The target is UPF0235 protein W02_18180, from an unclassified Nitrospira.

Target sequence: MNHDMIVETEDGAVLRVQVQPRGSRTECVGRQGDALKIRTVSPPVDGMANEELIRFLASALTVPRAAVTIQSGSQSRQKRVKIRGVTAQYIAGRLIPKEREP

Starting antibody Fv, numbered sequentially along each chain: VH: QVQLVQSGAEVKKPGASVKVSCKASGYTFTVPTFHWVRQAPGQGLEWMGEIFLNIDKKNYNEKFNTRVTMTRDTSTSTVYMELSSLRSEDTAVYYCVLAFFDDDDELISYWGQGTTVTVSS VL: DIQLTQSPSFLSASVGDRVTITCSASTSRSFIEWYQQKPGKAPKLLIYTTDKLQSGVPSRFSGSGSGTEFTLTISSLQPEDFATYYCHQLYEGSTTFGQGTKLEIK

Folding the sequences together gives this model.
């Protein structure tokens, strides 16, 4: 299954992320365009923000950090993040809001 | 060390509801994900759903989707599972479970002590 | 939904035996977990990510497999290994457990 934010690959999936730095806590904010908006606490030092993002995604998806890599956009707020060993459906179920009526 | 402490045993009549709490302490990771798993007497483990403490997301097993509600209180690090329209088949031990990969990429799985819910006429 | 079917459902073996429990998934799985549960206790994680041993678990336990077929092996059964064993998967939209394999000592 593919979302506009998630593309499945042979060994995992790639998630589009929009990073919002300088938050009070690390959290998934929701959808922004074709990306998942994730707020980070780290200062705008690329290495620190990327490590925070990797730890957050690994925790939220219950995968080892080694399974999470930034495929592109390491110096950009718009990133493509590869997660090995999971499907697009799994990522969507854990991180992407379902369109659900009250 | 991480501890999950659940609320006490409940005895309910068919048609009633039950709300089980699970208070977590001793963790420092960014996104704690909690699961609820139940086990009827003499039966296997059955996953009911998951709730995140720090993300506005919940996923329920379709079997329970119309009867289960999971909520959280981040200020007390407590998650709740409420099951409505109880039937005798809902008699079980209900576990909260916390699972995550640690700094060495080892999967850590903590289980609460379990809460026995008995549904009888 | 994903179904995990364990084989055998029930197993009787002697101390010292090599024991193998199989978990078959209805669709291909990247990883599974194995849990041990003793009567009156919560389950305990033994194996994660198919073949990695949880810290503190004796080395006589091992896991293997890929695709739709996975195994848990106890190389030399000990009296304390009398328990029910469950396979489990985390990485699909609906998390599931196998039905369990009850291991009794002859």
């Amino acid at each position: 299954m593919n979302h506009d934010m998630i593309v499945e690959t042979e060994d995992g999936a790639v998630l589009r992320v929009q990073v919002q730095p300088r938050g009070s806590r690390t959290e998934c904010v929701g959808r922004q365009g074709d990306a998942l908006k994730i707020r980070t606490v780290s200062p705008p030092v690329d290495g620190m923000a990327n490590e925070e993002l990797i730890r957050f995604l690994a925790s939220a998806l219950t995968v080892p950090r080694a399974a999470v890599t930034i495929q592109s956009g390491s110096q950009s707020r718009q990133k493509r993040v590869k997660i090995r060993g999971v499907t697009a459906q799994y990522i969507a179920g854990r991180l992407i809001p379902k369109e659900r009526e009250p | 060390q991480v501890q999950l402490v659940q609320s006490g045993a409940e005895v309910k009549k068919p048609g009633a509801s039950v709300k089980v709490s699970c208070k977590a302490s001793g963790y420092t990771f960014t996104v704690p994900t909690f699961h609820w798993v139940r086990q009827a007497p003499g039966q296997g483990l059955e996953w009911m759903g998951e709730i995140f403490l720090n993300i506005d997301k919940k996923n329920y097993n379709e079997k329970f989707n119309t009867r289960v509600t999971m909520t959280r209180d981040t200020s007390t690090s407590t998650v709740y599972m409420e099951l409505s329209s109880l039937r005798s088949e809902d008699t079980a031990v209900y576990y909260c479970v916390l699972a995550f990969f640690d700094d060495d990429d080892e999967l850590i799985s903590y289980w609460g002590q379990g809460t026995t819910v008995t549904v009888s006429s | 939904d994903i179904q995990l079917t364990q084989s055998p459902s029930f197993l009787s073996a002697s101390v010292g035996d090599r024991v193998t429990i199989t978990c078959s998934a209805s669709t291909s799985r990247s990883f599974i977990e194995w849990y041990q549960q003793k009567p009156g206790k919560a389950p305990k994680l033994l194996i994660y990510t198919t073949d990695k041993l949880q810290s503190g678990v004796p080395s006589r336990f091992s896991g293997s497999g890929s695709g739709t077929e996975f195994t848990l092996t106890i190389s030399s059964l000990q009296p304390e290994d009398f328990a029910t064993y469950y396979c489990h998967q985390l990485y699909e939209g609906s998390t599931t457990f196998g039905q369990g394999t009850k291991l009794e000592i002859k």

All structures and binding effects here are computed rather than measured, and they could be mistaken.

## Variant 1: H:D102G

Is this binder improved by H:D102G? (H: and L: mark its heavy and light chains; target residues have no prefix.)

Prediction: It appears not; binding worsens sharply.

In CDR-H3, H:D102 only grazes R65, yet with glycine the binder cannot be placed reliably on the target. So slight a contact hardly explains this, but glycine may make the loop too flexible. The starting sequence remains the working design.

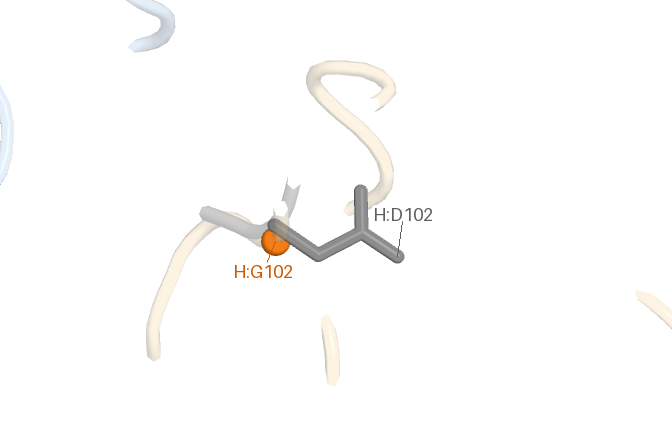
H:D102G, with no target residue near enough to draw; close-ups show the old side chain in gray, the new in orange and target residues in blue. In every panel, a dashed line is a polar contact in that particular model; some don't hold up in repeat predictions, and the text doesn't count them.

## Variant 2: H:L107N

Is binding gained or reduced with H:L107N?

Prediction: Greatly reduced.

This CDR-H3 leucine just brushes T62, but the asparagine variant has no convincing bound structure. The leucine may support the loop through hydrophobic packing that a polar amide cannot supply.

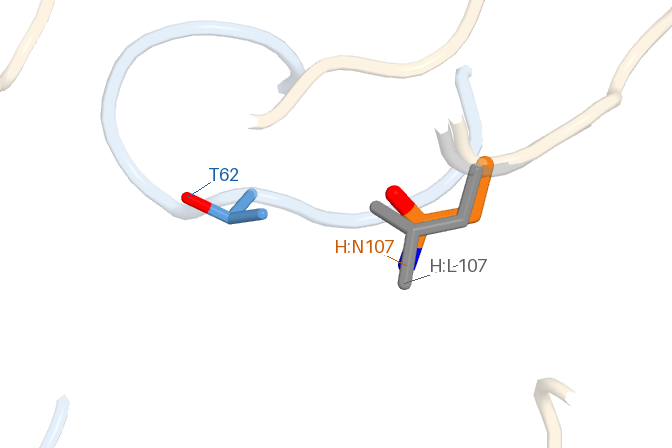
H:L107N beside T62, overlaid on the working design's pose.

## Variant 3: H:K57E and H:D105P

Is a variant with H:K57E and H:D105P likely to gain or lose affinity?

Prediction: Likely to lose a great deal.

In CDR-H2, H:K57 rests against R94 and hydrogen-bonds to the I96 backbone. In CDR-H3, H:D105 lies against P64 and R65 and bonds to the backbone of R65 and A66. With both replaced, the binding mode becomes uncertain. The charge reversal, the proline's lack of a hydrogen-bonding side chain, or both could be responsible.

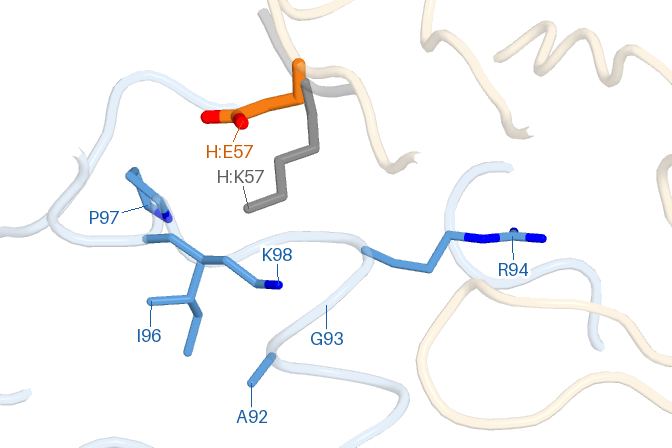
H:K57E with A92, G93, R94, I96, P97 and K98, overlaid on the working design's pose.

## Variant 4: H:F101I and L:F31Y

How does a variant with H:F101I and L:F31Y bind compared with the working design?

Prediction: Far more weakly.

H:F101 in CDR-H3 covers the loop residues T62, V63 and P64, while L:F31 in CDR-L1 sits against G85. One replacement removes a flat ring and the other adds a hydroxyl. No dependable complex emerges, and their effects cannot be separated.

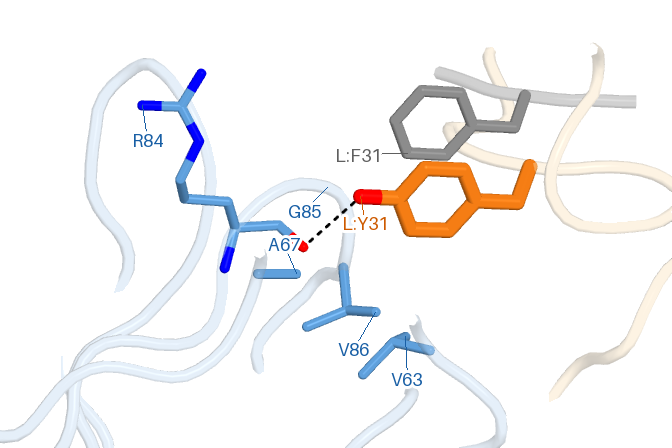
L:F31Y with V63, A67, R84, G85 and V86.

## Variant 5: H:D102L

What happens to affinity when H:D102L is introduced?

Prediction: Affinity falls.

Leucine makes no lasting target contact, and neighboring H:D103 loses the hydrogen bond from its backbone to R65. Since glycine also fares poorly, the aspartate may help shape CDR-H3 or offer a useful negative charge near R65.

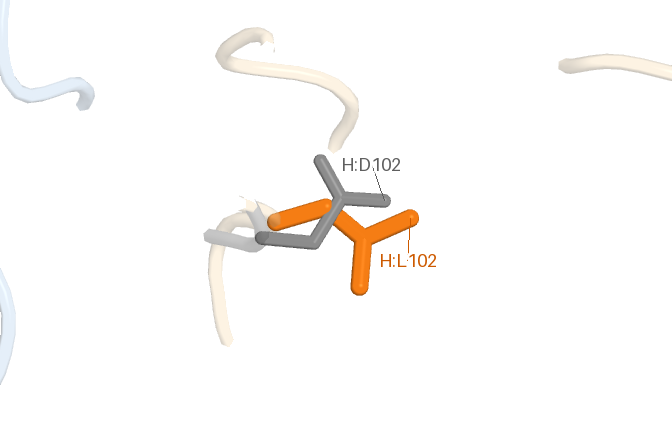
H:D102L, with no target residue near enough to draw.

## Variant 6: H:F52Y

Does H:F52Y leave binding unchanged?

Prediction: No, binding goes down.

H:F52 in CDR-H2 leans on R94. Tyrosine keeps that contact, reaches A60, and hydrogen-bonds to both R94 and the A60 backbone. These additions do not explain the loss, though burying a hydroxyl can cost more than its bonds repay.

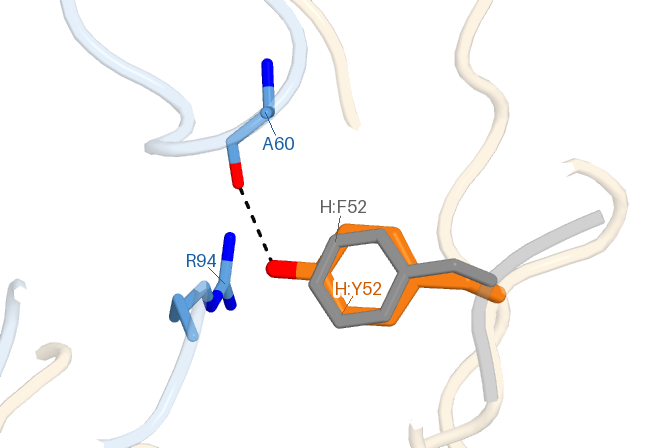
H:F52Y with A60 and R94.

## Variant 7: H:I55R

Is the binder improved by H:I55R?

Prediction: It appears so.

Isoleucine at this CDR-H2 position only skims C28 and L95. Arginine hydrogen-bonds to the backbone of R94, in a target helix, and its long reach and donor groups plausibly account for the gain. H:I55R joins the working design.

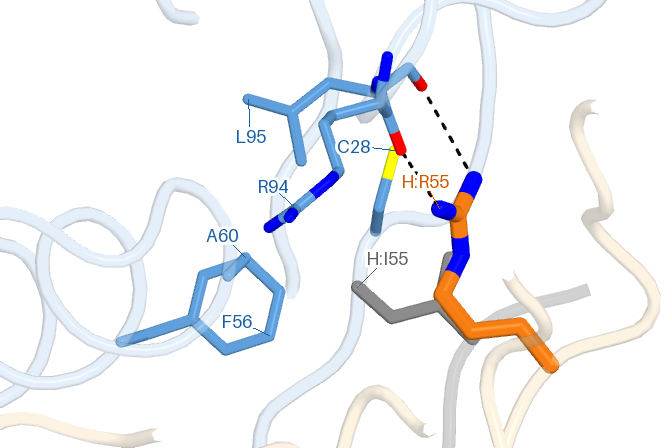
H:I55R with C28, F56, A60, R94 and L95.

## Variant 8: H:V31Q

Is binding gained or reduced with H:V31Q?

Prediction: Neither; it is about the same.

H:V31 in CDR-H1 nestles against the helical residues F56, S59 and A60, and its backbone hydrogen-bonds to S59. Glutamine loses that bond but covers the same patch, which may be why little changes. The working design keeps valine.

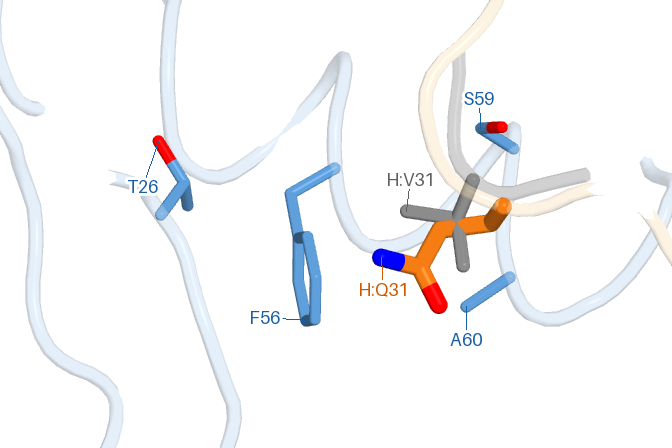
H:V31Q with T26, F56, S59 and A60.

## Variant 9: H:F52Y alongside H:R55

With H:R55 now present, is H:F52Y likely to raise or lower affinity?

Prediction: Likely to lower it greatly.

Tyrosine again keeps the packing against R94 and adds hydrogen bonds to R94 and the A60 backbone. The contacts leave the loss unexplained, but both backgrounds show that more hydrogen bonds need not mean better predicted binding.

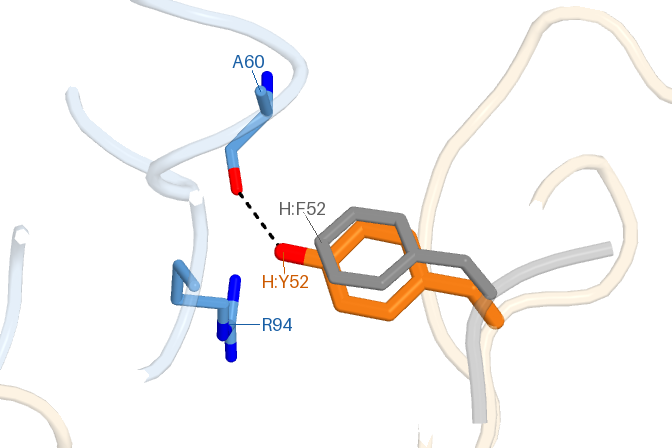
H:F52Y beside A60 and R94.

## Variant 10: H:E50Y

How does the H:E50Y variant bind compared with the working design?

Prediction: Much more weakly.

H:E50 in CDR-H2 lies against R94 and forms a salt bridge with it. With tyrosine, the binder finds no clear placement. Losing the negative charge, adding a bulky ring, or both probably spoils the fit around R94.

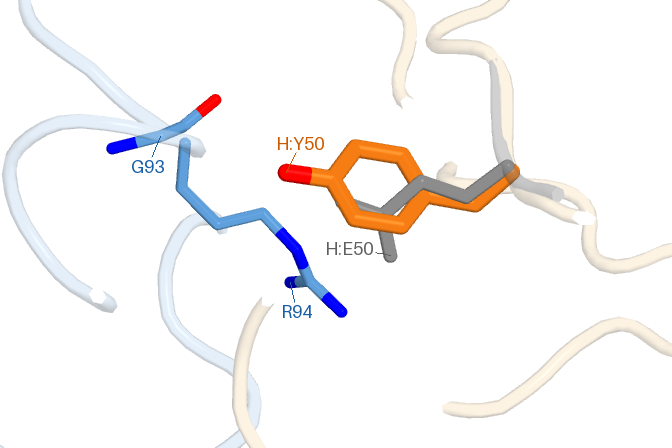
H:E50Y with G93 and R94, overlaid on the working design's pose.

## Variant 11: H:F52I and H:R55H

What happens to affinity when H:F52I and H:R55H are introduced together?

Prediction: Affinity falls.

H:I52 still touches R94, as the phenylalanine does, but H:H55 only grazes it and lacks arginine's bond to its backbone. That missing bond is a plausible cause, although losing the aromatic ring at H:52 may contribute.

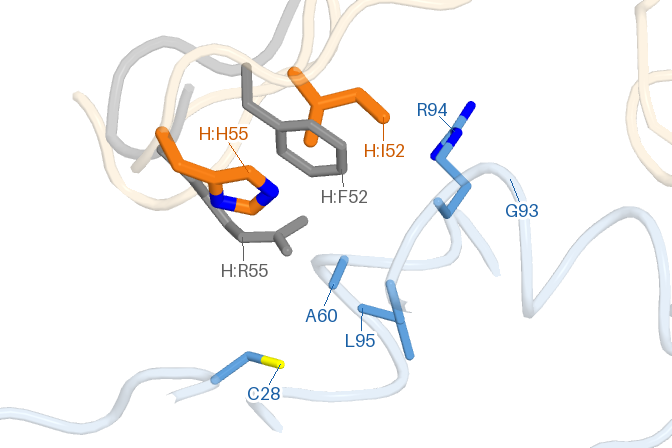
H:F52I and H:R55H with C28, A60, G93, R94 and L95.

## Variant 12: H:R55N

Does H:R55N leave binding unchanged?

Prediction: No, binding goes down.

The bond to the R94 backbone disappears, and no stable contact takes its place. Asparagine can donate hydrogen bonds too, so the problem is probably its shorter reach.

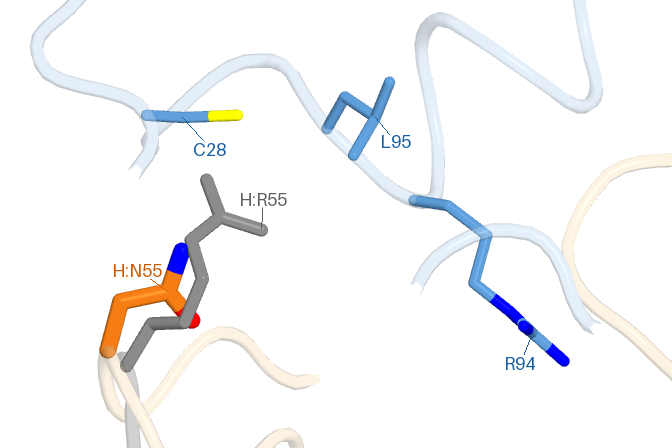
H:R55N with C28, R94 and L95.

## Variant 13: H:F101W

Is the binder improved by H:F101W?

Prediction: It appears not; binding worsens sharply.

Phenylalanine fits against T62, V63 and P64, whereas tryptophan leaves the complex poorly defined. Being aromatic seems insufficient here, and the fused rings may be too large for the space.

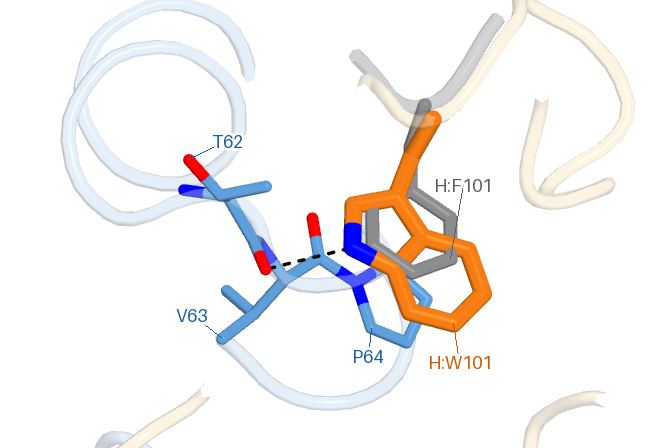
H:F101W with T62, V63 and P64.

## Variant 14: H:R55S

Is binding gained or reduced with H:R55S?

Prediction: Reduced.

Serine gives up the bond to the R94 backbone and holds no target contact. Elsewhere, H:K57 settles against R94, while L:Y91 loses its bond to the T62 backbone. Like histidine and asparagine, serine looks too short to stand in for arginine.

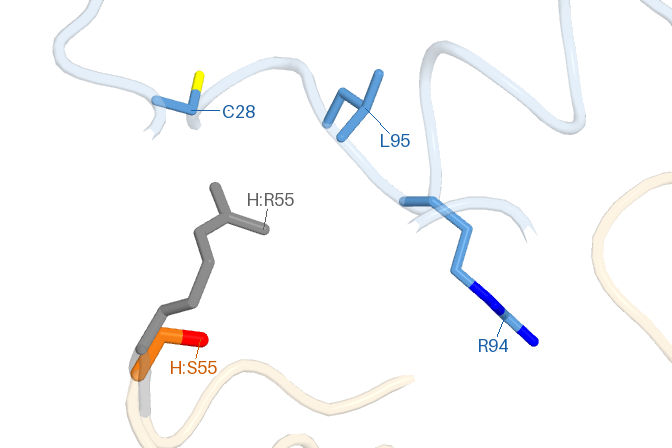
H:R55S with C28, R94 and L95.

## Variant 15: H:V31Q and L:S30I

Is a variant with H:V31Q and L:S30I likely to gain or lose affinity?

Prediction: Likely to gain affinity.

H:Q31 stays against F56 and A60, leaves S59, and hydrogen-bonds to the F56 backbone. In CDR-L1, L:I30 touches G85 more lightly than serine does, but its neighbor L:R29 gains a salt bridge with E8 and a bond to the T9 backbone. H:K57 also comes to rest on R94.

Since H:V31Q alone changes little, the gain seems to need L:S30I, either by itself or in combination, perhaps through repositioning CDR-L1. Both replacements enter the working design.

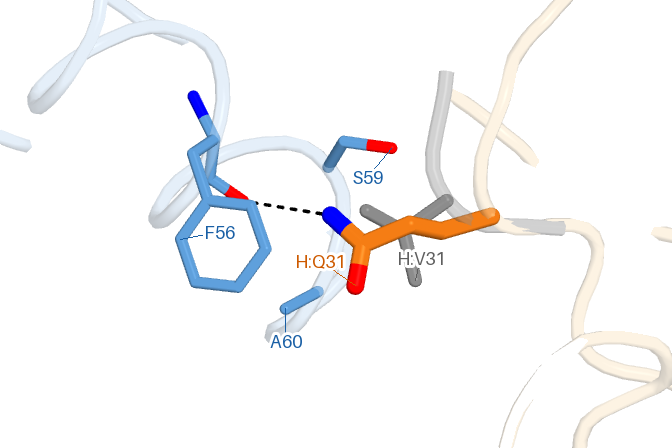
H:V31Q with F56, S59 and A60.

## Variant 16: H:F101Y

How does the H:F101Y variant bind compared with the working design?

Prediction: About equally well.

Tyrosine covers T62, V63 and P64 as phenylalanine does, suggesting that a single six-membered ring suits this surface. Elsewhere, L:R29 gains a backbone-to-backbone hydrogen bond with G85, and L:E92 loses its bond to T87. The working design keeps phenylalanine.

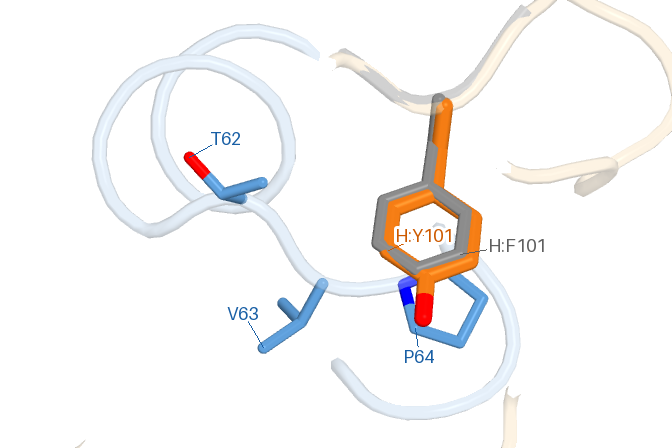
H:F101Y with T62, V63 and P64.

## Variant 17: L:Y91Q

What happens to affinity when L:Y91Q is introduced?

Prediction: Affinity rises.

In CDR-L3, L:Y91 bonds to the T62 backbone and lies against V63, G85, V86 and Y90. Glutamine keeps the packing with V86 and Y90 and bonds instead to the G85 and T87 backbones and the T87 side chain. Its amide, both donor and acceptor, seems well matched to this loop.

Other shifts may matter too. L:S28 bonds to the E10 backbone and L:R29 settles against E8 and G12. Meanwhile, H:Q31 loses its packing with F56, H:N59 its bond to the G93 backbone, and L:E92 its bond to T87. The replacement is kept.

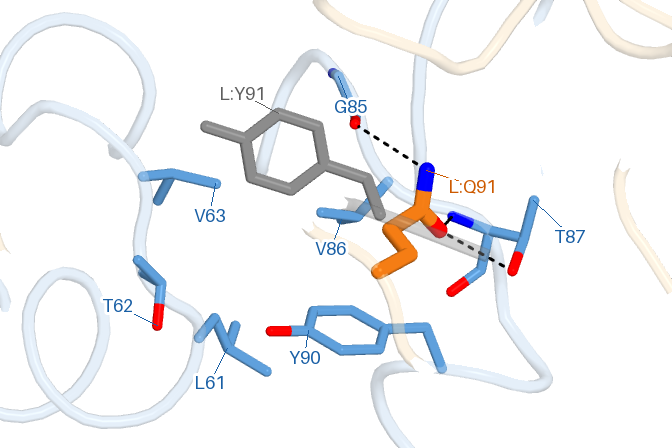
L:Y91Q with L61, T62, V63, G85, V86, T87 and Y90.

## What this target wants

The best design combines H:V31Q, H:I55R, L:S30I and L:Y91Q. It is predicted to bind far better than the start, with a confidently modelled interface.

Final sequence: VH: QVQLVQSGAEVKKPGASVKVSCKASGYTFTQPTFHWVRQAPGQGLEWMGEIFLNRDKKNYNEKFNTRVTMTRDTSTSTVYMELSSLRSEDTAVYYCVLAFFDDDDELISYWGQGTTVTVSS VL: DIQLTQSPSFLSASVGDRVTITCSASTSRIFIEWYQQKPGKAPKLLIYTTDKLQSGVPSRFSGSGSGTEFTLTISSLQPEDFATYYCHQLQEGSTTFGQGTKLEIK

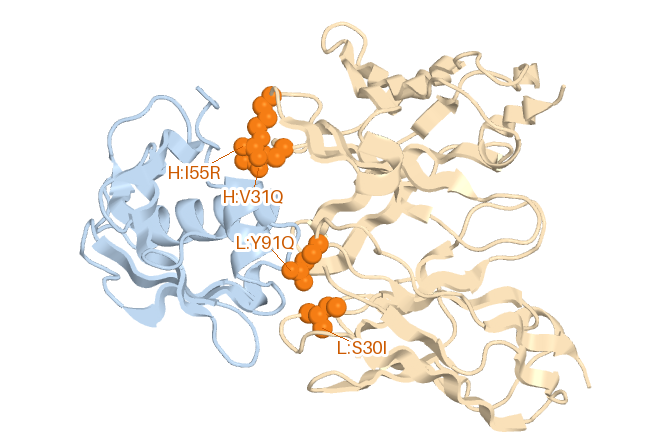
The final complex, with the target pale blue, the binder pale orange and side chains that differ from the start as orange spheres.

Around R94, the predictions favor an acidic partner at H:E50, a plain aromatic ring at H:F52 and a long hydrogen-bond donor at H:R55, with H:K57 alongside. Along T62 to A66, they favor phenylalanine or tyrosine at H:101 and aspartate at H:102, while H:D105 pairs with R65 and bonds to the nearby backbone.

On the light chain, they favor glutamine at L:91 to meet the polar groups of G85 and T87. They also favor L:I30 together with H:Q31, a pairing in which L:R29 reaches E8 and T9.

They argue against tyrosine at H:50 or H:52, shorter side chains at H:55 and tryptophan at H:101. H:D102 and H:L107 also deserve care: they hardly meet the target, yet every replacement tried there lowers predicted binding.